The target is an HTH LytTR-type domain-containing protein from Paenibacillus: MIPIVNSQGSIMVVNISDIISISLLKGEIEIRTRTRRGRPLRSLNEYEQYLFPLGFEKASKSEIVNTNQIWRFCEQNQTLYFDKNRKIKGIKVSRRNQRNFKAL

Our starting antibody Fv, numbered sequentially along each chain: VH: QVQLQQWGAGLLKPSETLSLTCAVYGGSLGDDNWSWIRQPPGKGLEWIGEISRSGFTLYNPSLKSRVTMSVDTSKNQFSLKVSSVTAADTAVYFCARFRRTIQAMDVWGKGTTVTVSS VL: QSVLTQPPSASGTPGQRVSISCSGSSSDIGASIVWWYQQLPGTAPKLLIFANNKRPSGVPDRFSGSKSGTSASLAISGLRSEDEADYYCAAADLNLASKVFGTGTKVTVL

The predicted pose of the binder on its target:
Amino acid sequence: MIPIVNSQGSIMVVNISDIISISLLKGEIEIRTRTRRGRPLRSLNEYEQYLFPLGFEKASKSEIVNTNQIWRFCEQNQTLYFDKNRKIKGIKVSRRNQRNFKAL
Amino acid sequence: QVQLQQWGAGLLKPSETLSLTCAVYGGSLGDDNWSWIRQPPGKGLEWIGEISRSGFTLYNPSLKSRVTMSVDTSKNQFSLKVSSVTAADTAVYFCARFRRTIQAMDVWGKGTTVTVSS
Amino acid sequence: QSVLTQPPSASGTPGQRVSISCSGSSSDIGASIVWWYQQLPGTAPKLLIFANNKRPSGVPDRFSGSKSGTSASLAISGLRSEDEADYYCAAADLNLASKVFGTGTKVTVL
Repeated sequence: MIPIVNSQGSIMVVNISDIISISLLKGEIEIRTRTRRGRPLRSLNEYEQYLFPLGFEKASKSEIVNTNQIWRFCEQNQTLYFDKNRKIKGIKVSRRNQRNFKAL
Repeated sequence: QVQLQQWGAGLLKPSETLSLTCAVYGGSLGDDNWSWIRQPPGKGLEWIGEISRSGFTLYNPSLKSRVTMSVDTSKNQFSLKVSSVTAADTAVYFCARFRRTIQAMDVWGKGTTVTVSS
Repeated sequence: QSVLTQPPSASGTPGQRVSISCSGSSSDIGASIVWWYQQLPGTAPKLLIFANNKRPSGVPDRFSGSKSGTSASLAISGLRSEDEADYYCAAADLNLASKVFGTGTKVTVL
């Protein structure tokens, strides 16, 4: 389980299996689940080493995704989707990282 | 091709510390993780933990209080210590590579038999 | 802690299809890829299946894997005497940040 701080400053705990992605935007790290968002307490590099052996993979310089949460990779727009109805915001895959997801 | 050679003391008394080392040949530690797995006589495989080149660890929760892993990048080696051993720690101990590119333990050492006397 | 349950044994005659189940939970098989290992007597385990259903180079296509929900299965078609071994499933438990092996299945060729 990973503690995160939401936008209201509340601490909550998320299961690793529920994590969709970890994003680095403008120097800030955000963990996203289907229902929660927050800033973790560790650096992105620490999460990479910890999570890659658990099925997480790089989608871009700023995005690590839980491959176990992917519903589909759309090659036409290079986007990972996480639900059939596309209610969860998709994640664009950089060209150098697309081979990591083409076997889905 | 990567090969693993492992060594360490094979006969221990209760309460001693088990110490094993695994050397990596034919490659570097790289971006892979380096694992320890044990198998008691006639029983199944038990994952003990794994360590990265930078020293980040994942441990089996049931063993975590007694297990320490380390890595020596200059020697291309990684090590396992299990403190306060009992007869329940008697097993064959394997080292293995968890290869990031395929997300699997794909290369294994030949095993080291460790016996804890009663 | 996480437990992956396999039948203790399975058997068949040469040429038969043998299937081995692996039952887990939502935090392990349900959230993780599944591996399979073959262990011949007196040897280290050998990777047989990775990423649920993919074979490393050198593993015959008569070995196949599948995963559905919180369960996985290994099938051996065209059973041969050299397939007599112990077989283990494995998965990560993402909530415990750990890896777990199944209880193991001894396959006997009659």

Every structure and binding outcome here is computed, not measured.

## Variant 1

Let's talk about S to F at position 54, F to Y at 56 and L to A at 58 in VH, with K to E at VL 99. VH S54 and F56 meet target Q49, VH L58 lies against target Y50 and P53, and VL K99 hydrogen-bonds to that proline's backbone.

The combination badly hurts predicted binding. No reliable pose emerges, so we cannot apportion blame.

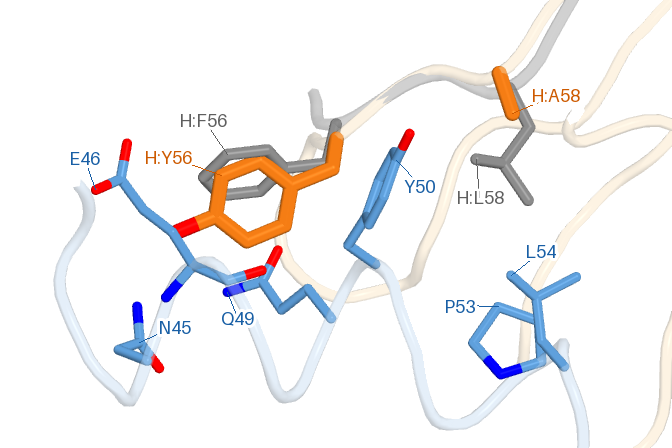
VH F to Y at 56 and L to A at 58, overlaid on the template's pose, with old side chains gray, new ones orange, and target residues including Q49, Y50 and P53 blue. These views use one predicted model apiece and draw its polar contacts as dashes; the text goes by what most predictions agree on, which may be fewer bonds.

## Variant 2

In VL, we change L to Q at position 94 and A to I at 97. The leucine touches target I16 and S17, the alanine target Y50.

This pair versus the template, our best design so far: much weaker, by prediction. VL I97 adds target L54, but VL Q94 loses target I16, and the pose shifts, shedding VH contacts. Polar glutamine probably suits that greasy spot poorly.

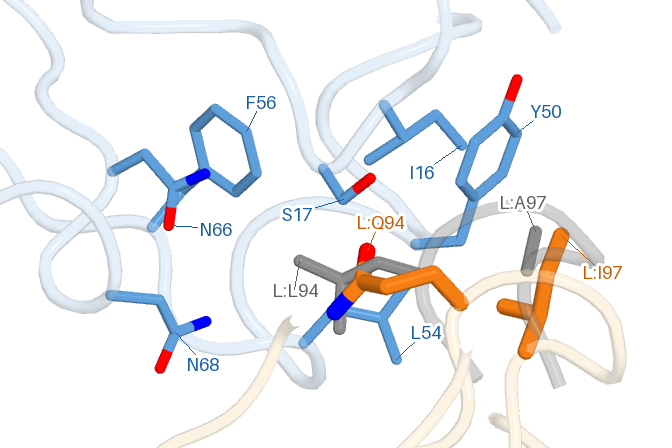
VL L to Q at 94 and A to I at 97, beside target I16, S17, Y50 and L54.

## Variant 3

Next is T to S at VH position 101, which has no steady target contact.

This variant should bind about as well as the template, which we keep. Serine only grazes target A103, so the missing methyl group probably matters little.

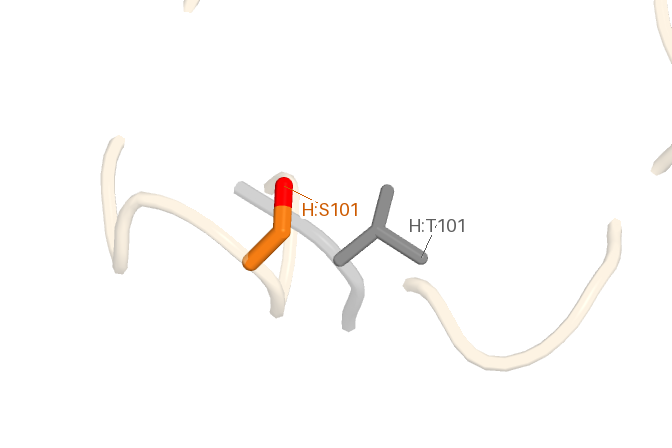
VH T to S at 101, with no target residue close enough to draw.

## Variant 4

Let's take S to R at position 54, F to Y at 56 and F to K at 98 in VH, plus L to E at VL 94. On the target, the first two touch Q49, the third P53, and the last I16 and S17.

Predicted binding suffers greatly, and no trustworthy pose is found. Placing charges at hydrophobic contacts may be costly.

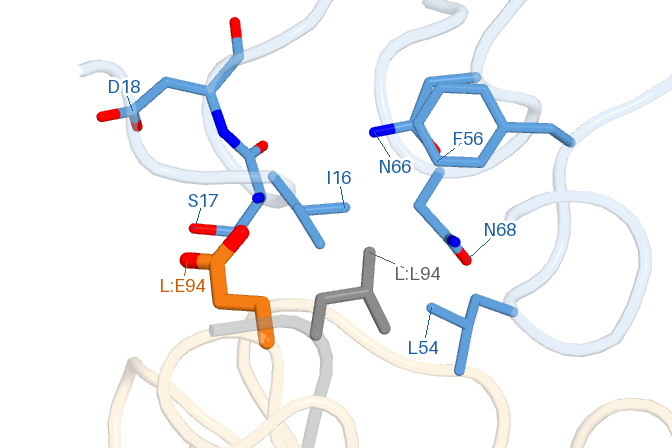
VL L to E at 94, overlaid on the template's pose near target I16, S17 and D18.

## Variant 5

Now we change F to Y at VH position 98, against target P53, and A to G at VL 31, whose backbone hydrogen-bonds to target N68.

Against the template: roughly equivalent in the model, so neither is kept. The tyrosine adds a hydrogen bond to target P53's backbone, and glycine preserves its own backbone bond. Losses elsewhere, including at VL N95, may offset the gain.

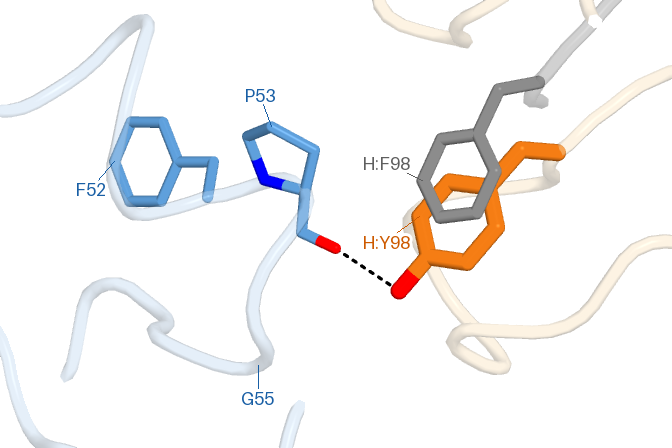
VH F to Y at 98, beside target F52, P53 and G55.

## Variant 6

Here is K to E at VL position 99 alone. The lysine hydrogen-bonds to target P53's backbone.

This variant should bind far less tightly than the template, and it cannot be placed reliably. Glutamate cannot donate a hydrogen bond to a backbone carbonyl, a likely reason. This change could suffice to explain variant 1.

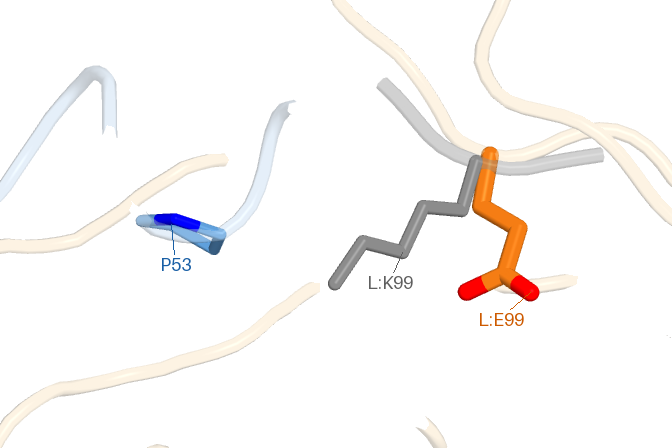
VL K to E at 99, overlaid on the template's pose near target P53.

## Variant 7

Let's talk about S to K at position 32 and L to N at 94, both in VL. The serine brushes target N68, while the leucine rests on target I16 and S17.

Together they sharply reduce predicted binding, leaving no dependable pose. Another polar residue at VL 94 is suspect, though the lysine may contribute.

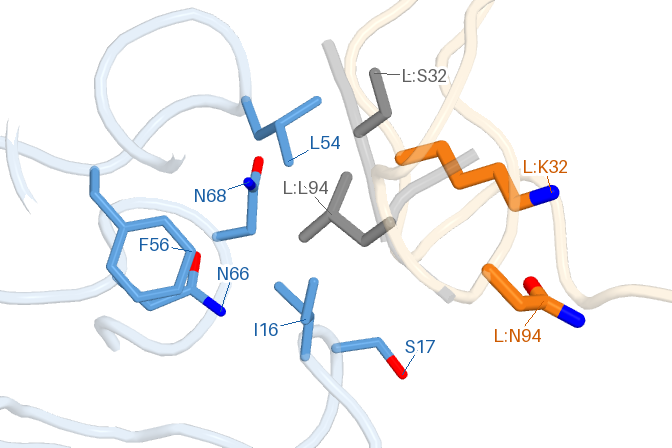
VL L to N at 94 and S to K at 32, overlaid on the template's pose near target I16, S17 and N68.

## Variant 8

We pair F to Y at VH position 56, against target Q49, with K to W at VL 99, which bonds to target P53's backbone.

Compared with the template: predicted to be far weaker, with the pose uncertain. Bulky tryptophan probably cannot reproduce lysine's bond, although the tyrosine's effect is not isolated.

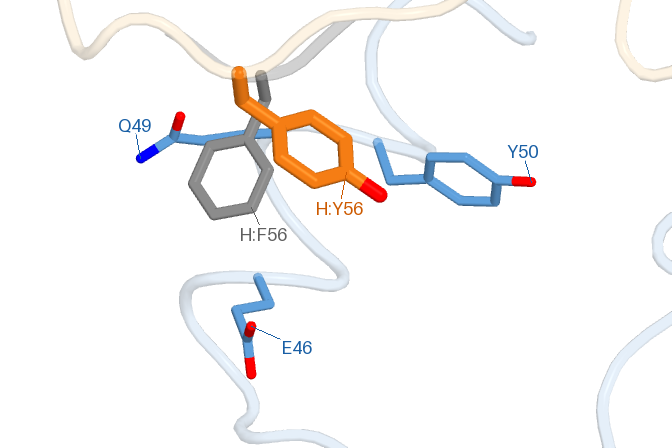
VH F to Y at 56, overlaid on the template's pose near target E46, Q49 and Y50.

## Variant 9

Next come F to M at VH position 98 and L to N at VL 94. The phenylalanine touches target P53, the leucine target I16 and S17.

We expect much looser binding than the template's. There is no credible pose to inspect, but lost hydrophobic packing at VL 94 again fits.

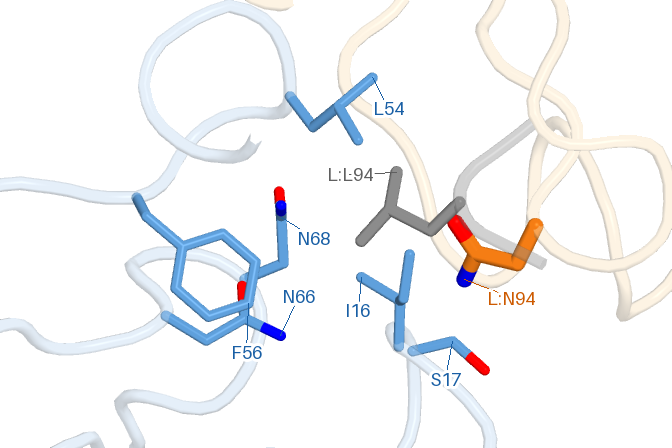
VL L to N at 94, overlaid on the template's pose near target I16 and S17.

## Variant 10

Let's consider N to F at VH position 33, which grazes target P53, and L to I at VL 94, against target I16 and S17.

Predicted binding hardly changes, and the template stays. VH F33 covers target F52 and P53, while isoleucine retains leucine's partners, suggesting that another hydrophobic residue is tolerable. The pose shifts, with gains and losses that may cancel.

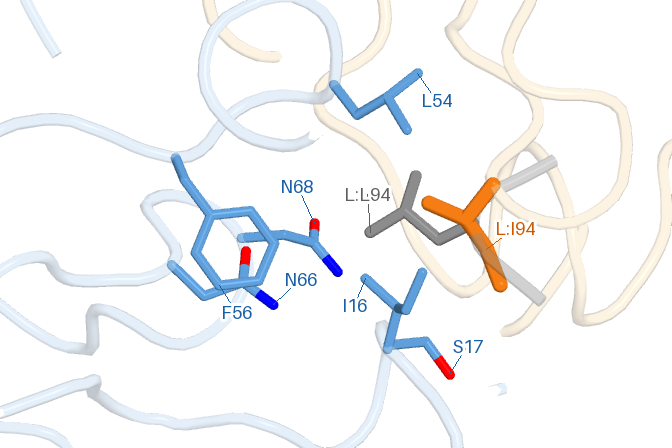
VL L to I at 94, beside target I16 and S17.

## Variant 11

In VH, we change F to W at position 98 and Q to L at 103; in VL, N to L at 95 and K to A at 99. The phenylalanine touches target P53. The others hydrogen-bond to the target's backbone: glutamine at F52 and G55, asparagine at S17, and lysine at P53.

This set versus the template: computed to be much weaker, without a convincing pose. Leucine and alanine side chains cannot form hydrogen bonds, which plausibly contributes.

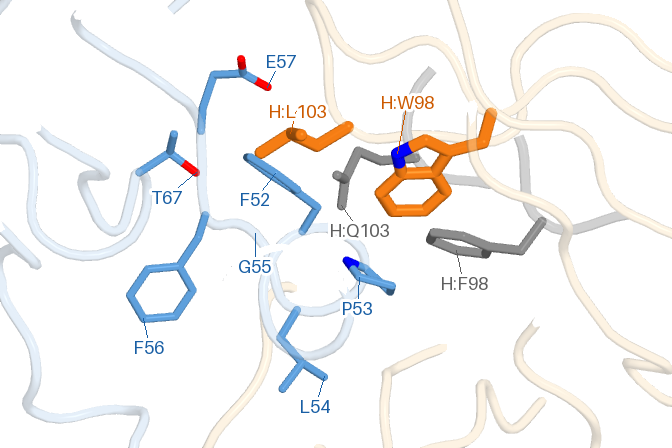
VH Q to L at 103 and F to W at 98, near target F52, P53 and G55.

## Variant 12

Now we take N to F at VH position 33 alone. The asparagine only skims target P53.

This variant should bind more tightly, and it becomes the template. The ring settles against target F52 and P53, and aromatic packing there apparently outweighs hydrogen bonds lost by VH S54 and Q103. In variant 10, then, VL I94 seems to have masked this benefit.

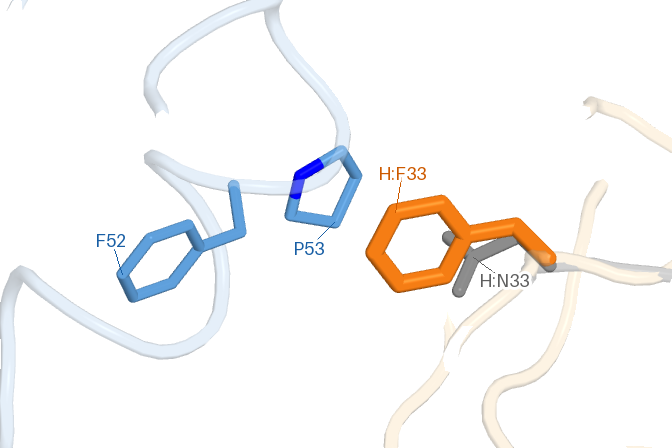
VH N to F at 33 beside target F52 and P53, with the old binder overlaid on the new pose.

## Variant 13

Let's talk about I to N at position 33 and A to F at 51, both in VL. The isoleucine's backbone hydrogen-bonds to target N68, and the alanine touches target L104.

The pair helps predicted binding, and both join the template. VL N33 keeps that bond and adds hydrogen bonds to target N68 and the backbone of target T67. VL F51 spans target A103 and L104. Either the polar match or the broader hydrophobic contact could be responsible.

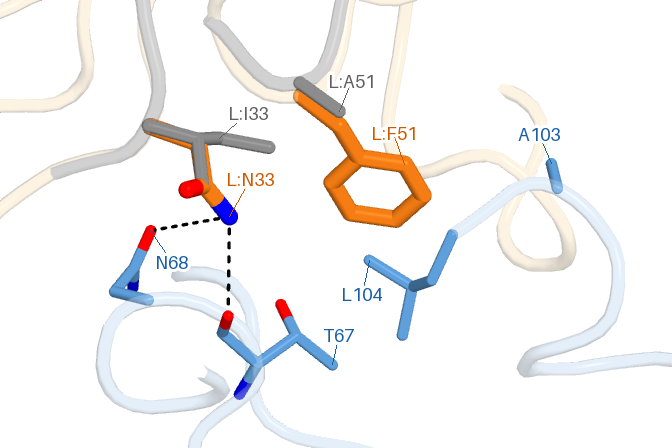
VL I to N at 33 and A to F at 51, beside target T67, N68, A103 and L104.

## Variant 14

Within VL, we change D to N at position 28, F to Y at 51, L to F at 94 and L to T at 96. Position 51 touches target A103 and L104, position 94 touches target I16 and S17, and the others lack steady contacts.

Versus the template: stronger, by prediction, so all four carry forward. VL Y51 keeps the same partners, VL F94 also reaches target L54, and the other two remain unengaged. That extra hydrophobic reach is a plausible explanation, though it is not isolated.

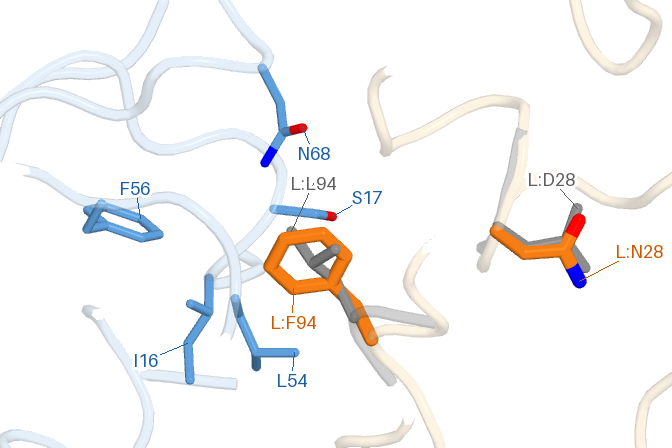
VL L to F at 94 and D to N at 28, with target I16, S17 and L54.

## Variant 15

Next are L to G at VH position 58 and Y to W at VL 51. The leucine rests on target Y50 and P53, the tyrosine on target A103 and L104.

This variant should bind far less tightly than the template. Tryptophan keeps tyrosine's partners, whereas glycine loses contact, so the missing leucine side chain is the likelier cause.

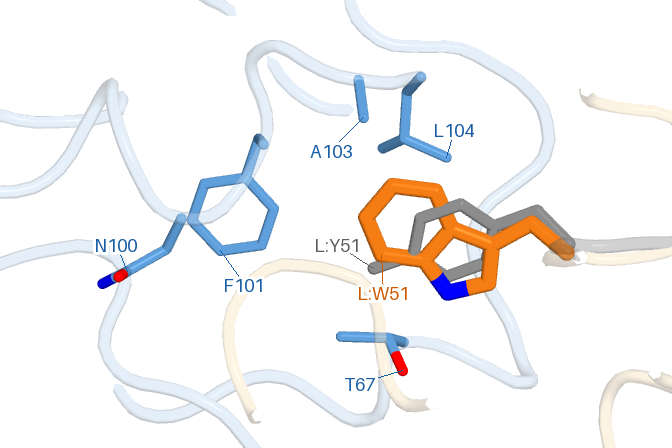
VL Y to W at 51, beside target A103 and L104.

## Variant 16

Let's look at F to I at VH position 33, against target F52 and P53, and D to N at VL 93, which brushes target L54.

Predicted binding is about the same, so the template stays. VL N93 remains marginal, while VH I33 holds target P53 but loses F52. Covering the proline may be enough.

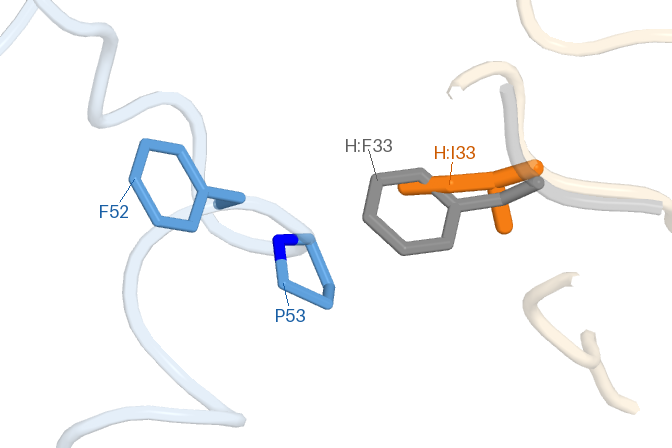
VH F to I at 33, beside target F52 and P53.

## What this target wants

The best design is variant 14, which includes the changes from variants 12 and 13 and is predicted to bind far better than the start: VH: QVQLQQWGAGLLKPSETLSLTCAVYGGSLGDDFWSWIRQPPGKGLEWIGEISRSGFTLYNPSLKSRVTMSVDTSKNQFSLKVSSVTAADTAVYFCARFRRTIQAMDVWGKGTTVTVSS VL: QSVLTQPPSASGTPGQRVSISCSGSSSNIGASNVWWYQQLPGTAPKLLIFYNNKRPSGVPDRFSGSKSGTSASLAISGLRSEDEADYYCAAADFNTASKVFGTGTKVTVL

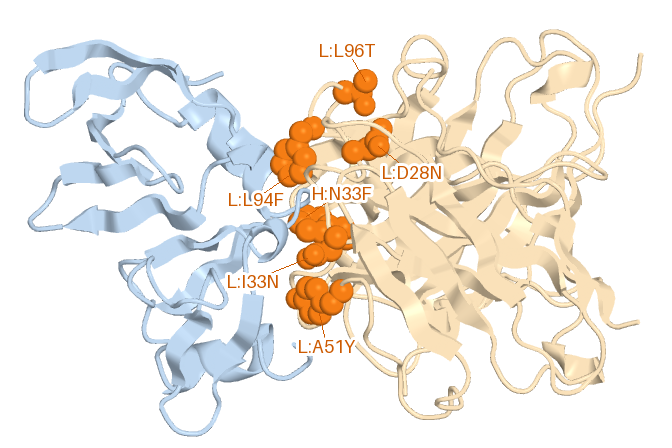
The final complex, with the target pale blue, the binder pale orange and side chains that differ from the start as orange spheres.

The predictions favor hydrophobic cover over target Y50, F52 and P53, supplied by VH F33, F56 and L58, with VH R100 forming a salt bridge to target E57. They also favor a large nonpolar residue at VL 94 against target I16 and L54, an aromatic at VL 51 against target A103 and L104, and hydrogen-bonding side chains at VL 33 and 99 for target T67, N68 and P53. Among the gains, only VH F33 is demonstrated alone.

Above all, the predictions argue against glutamate in place of VL K99. Less directly, from combined changes, they discourage other replacements of that lysine, polar or charged residues at VL 94, and shrinking VH L58.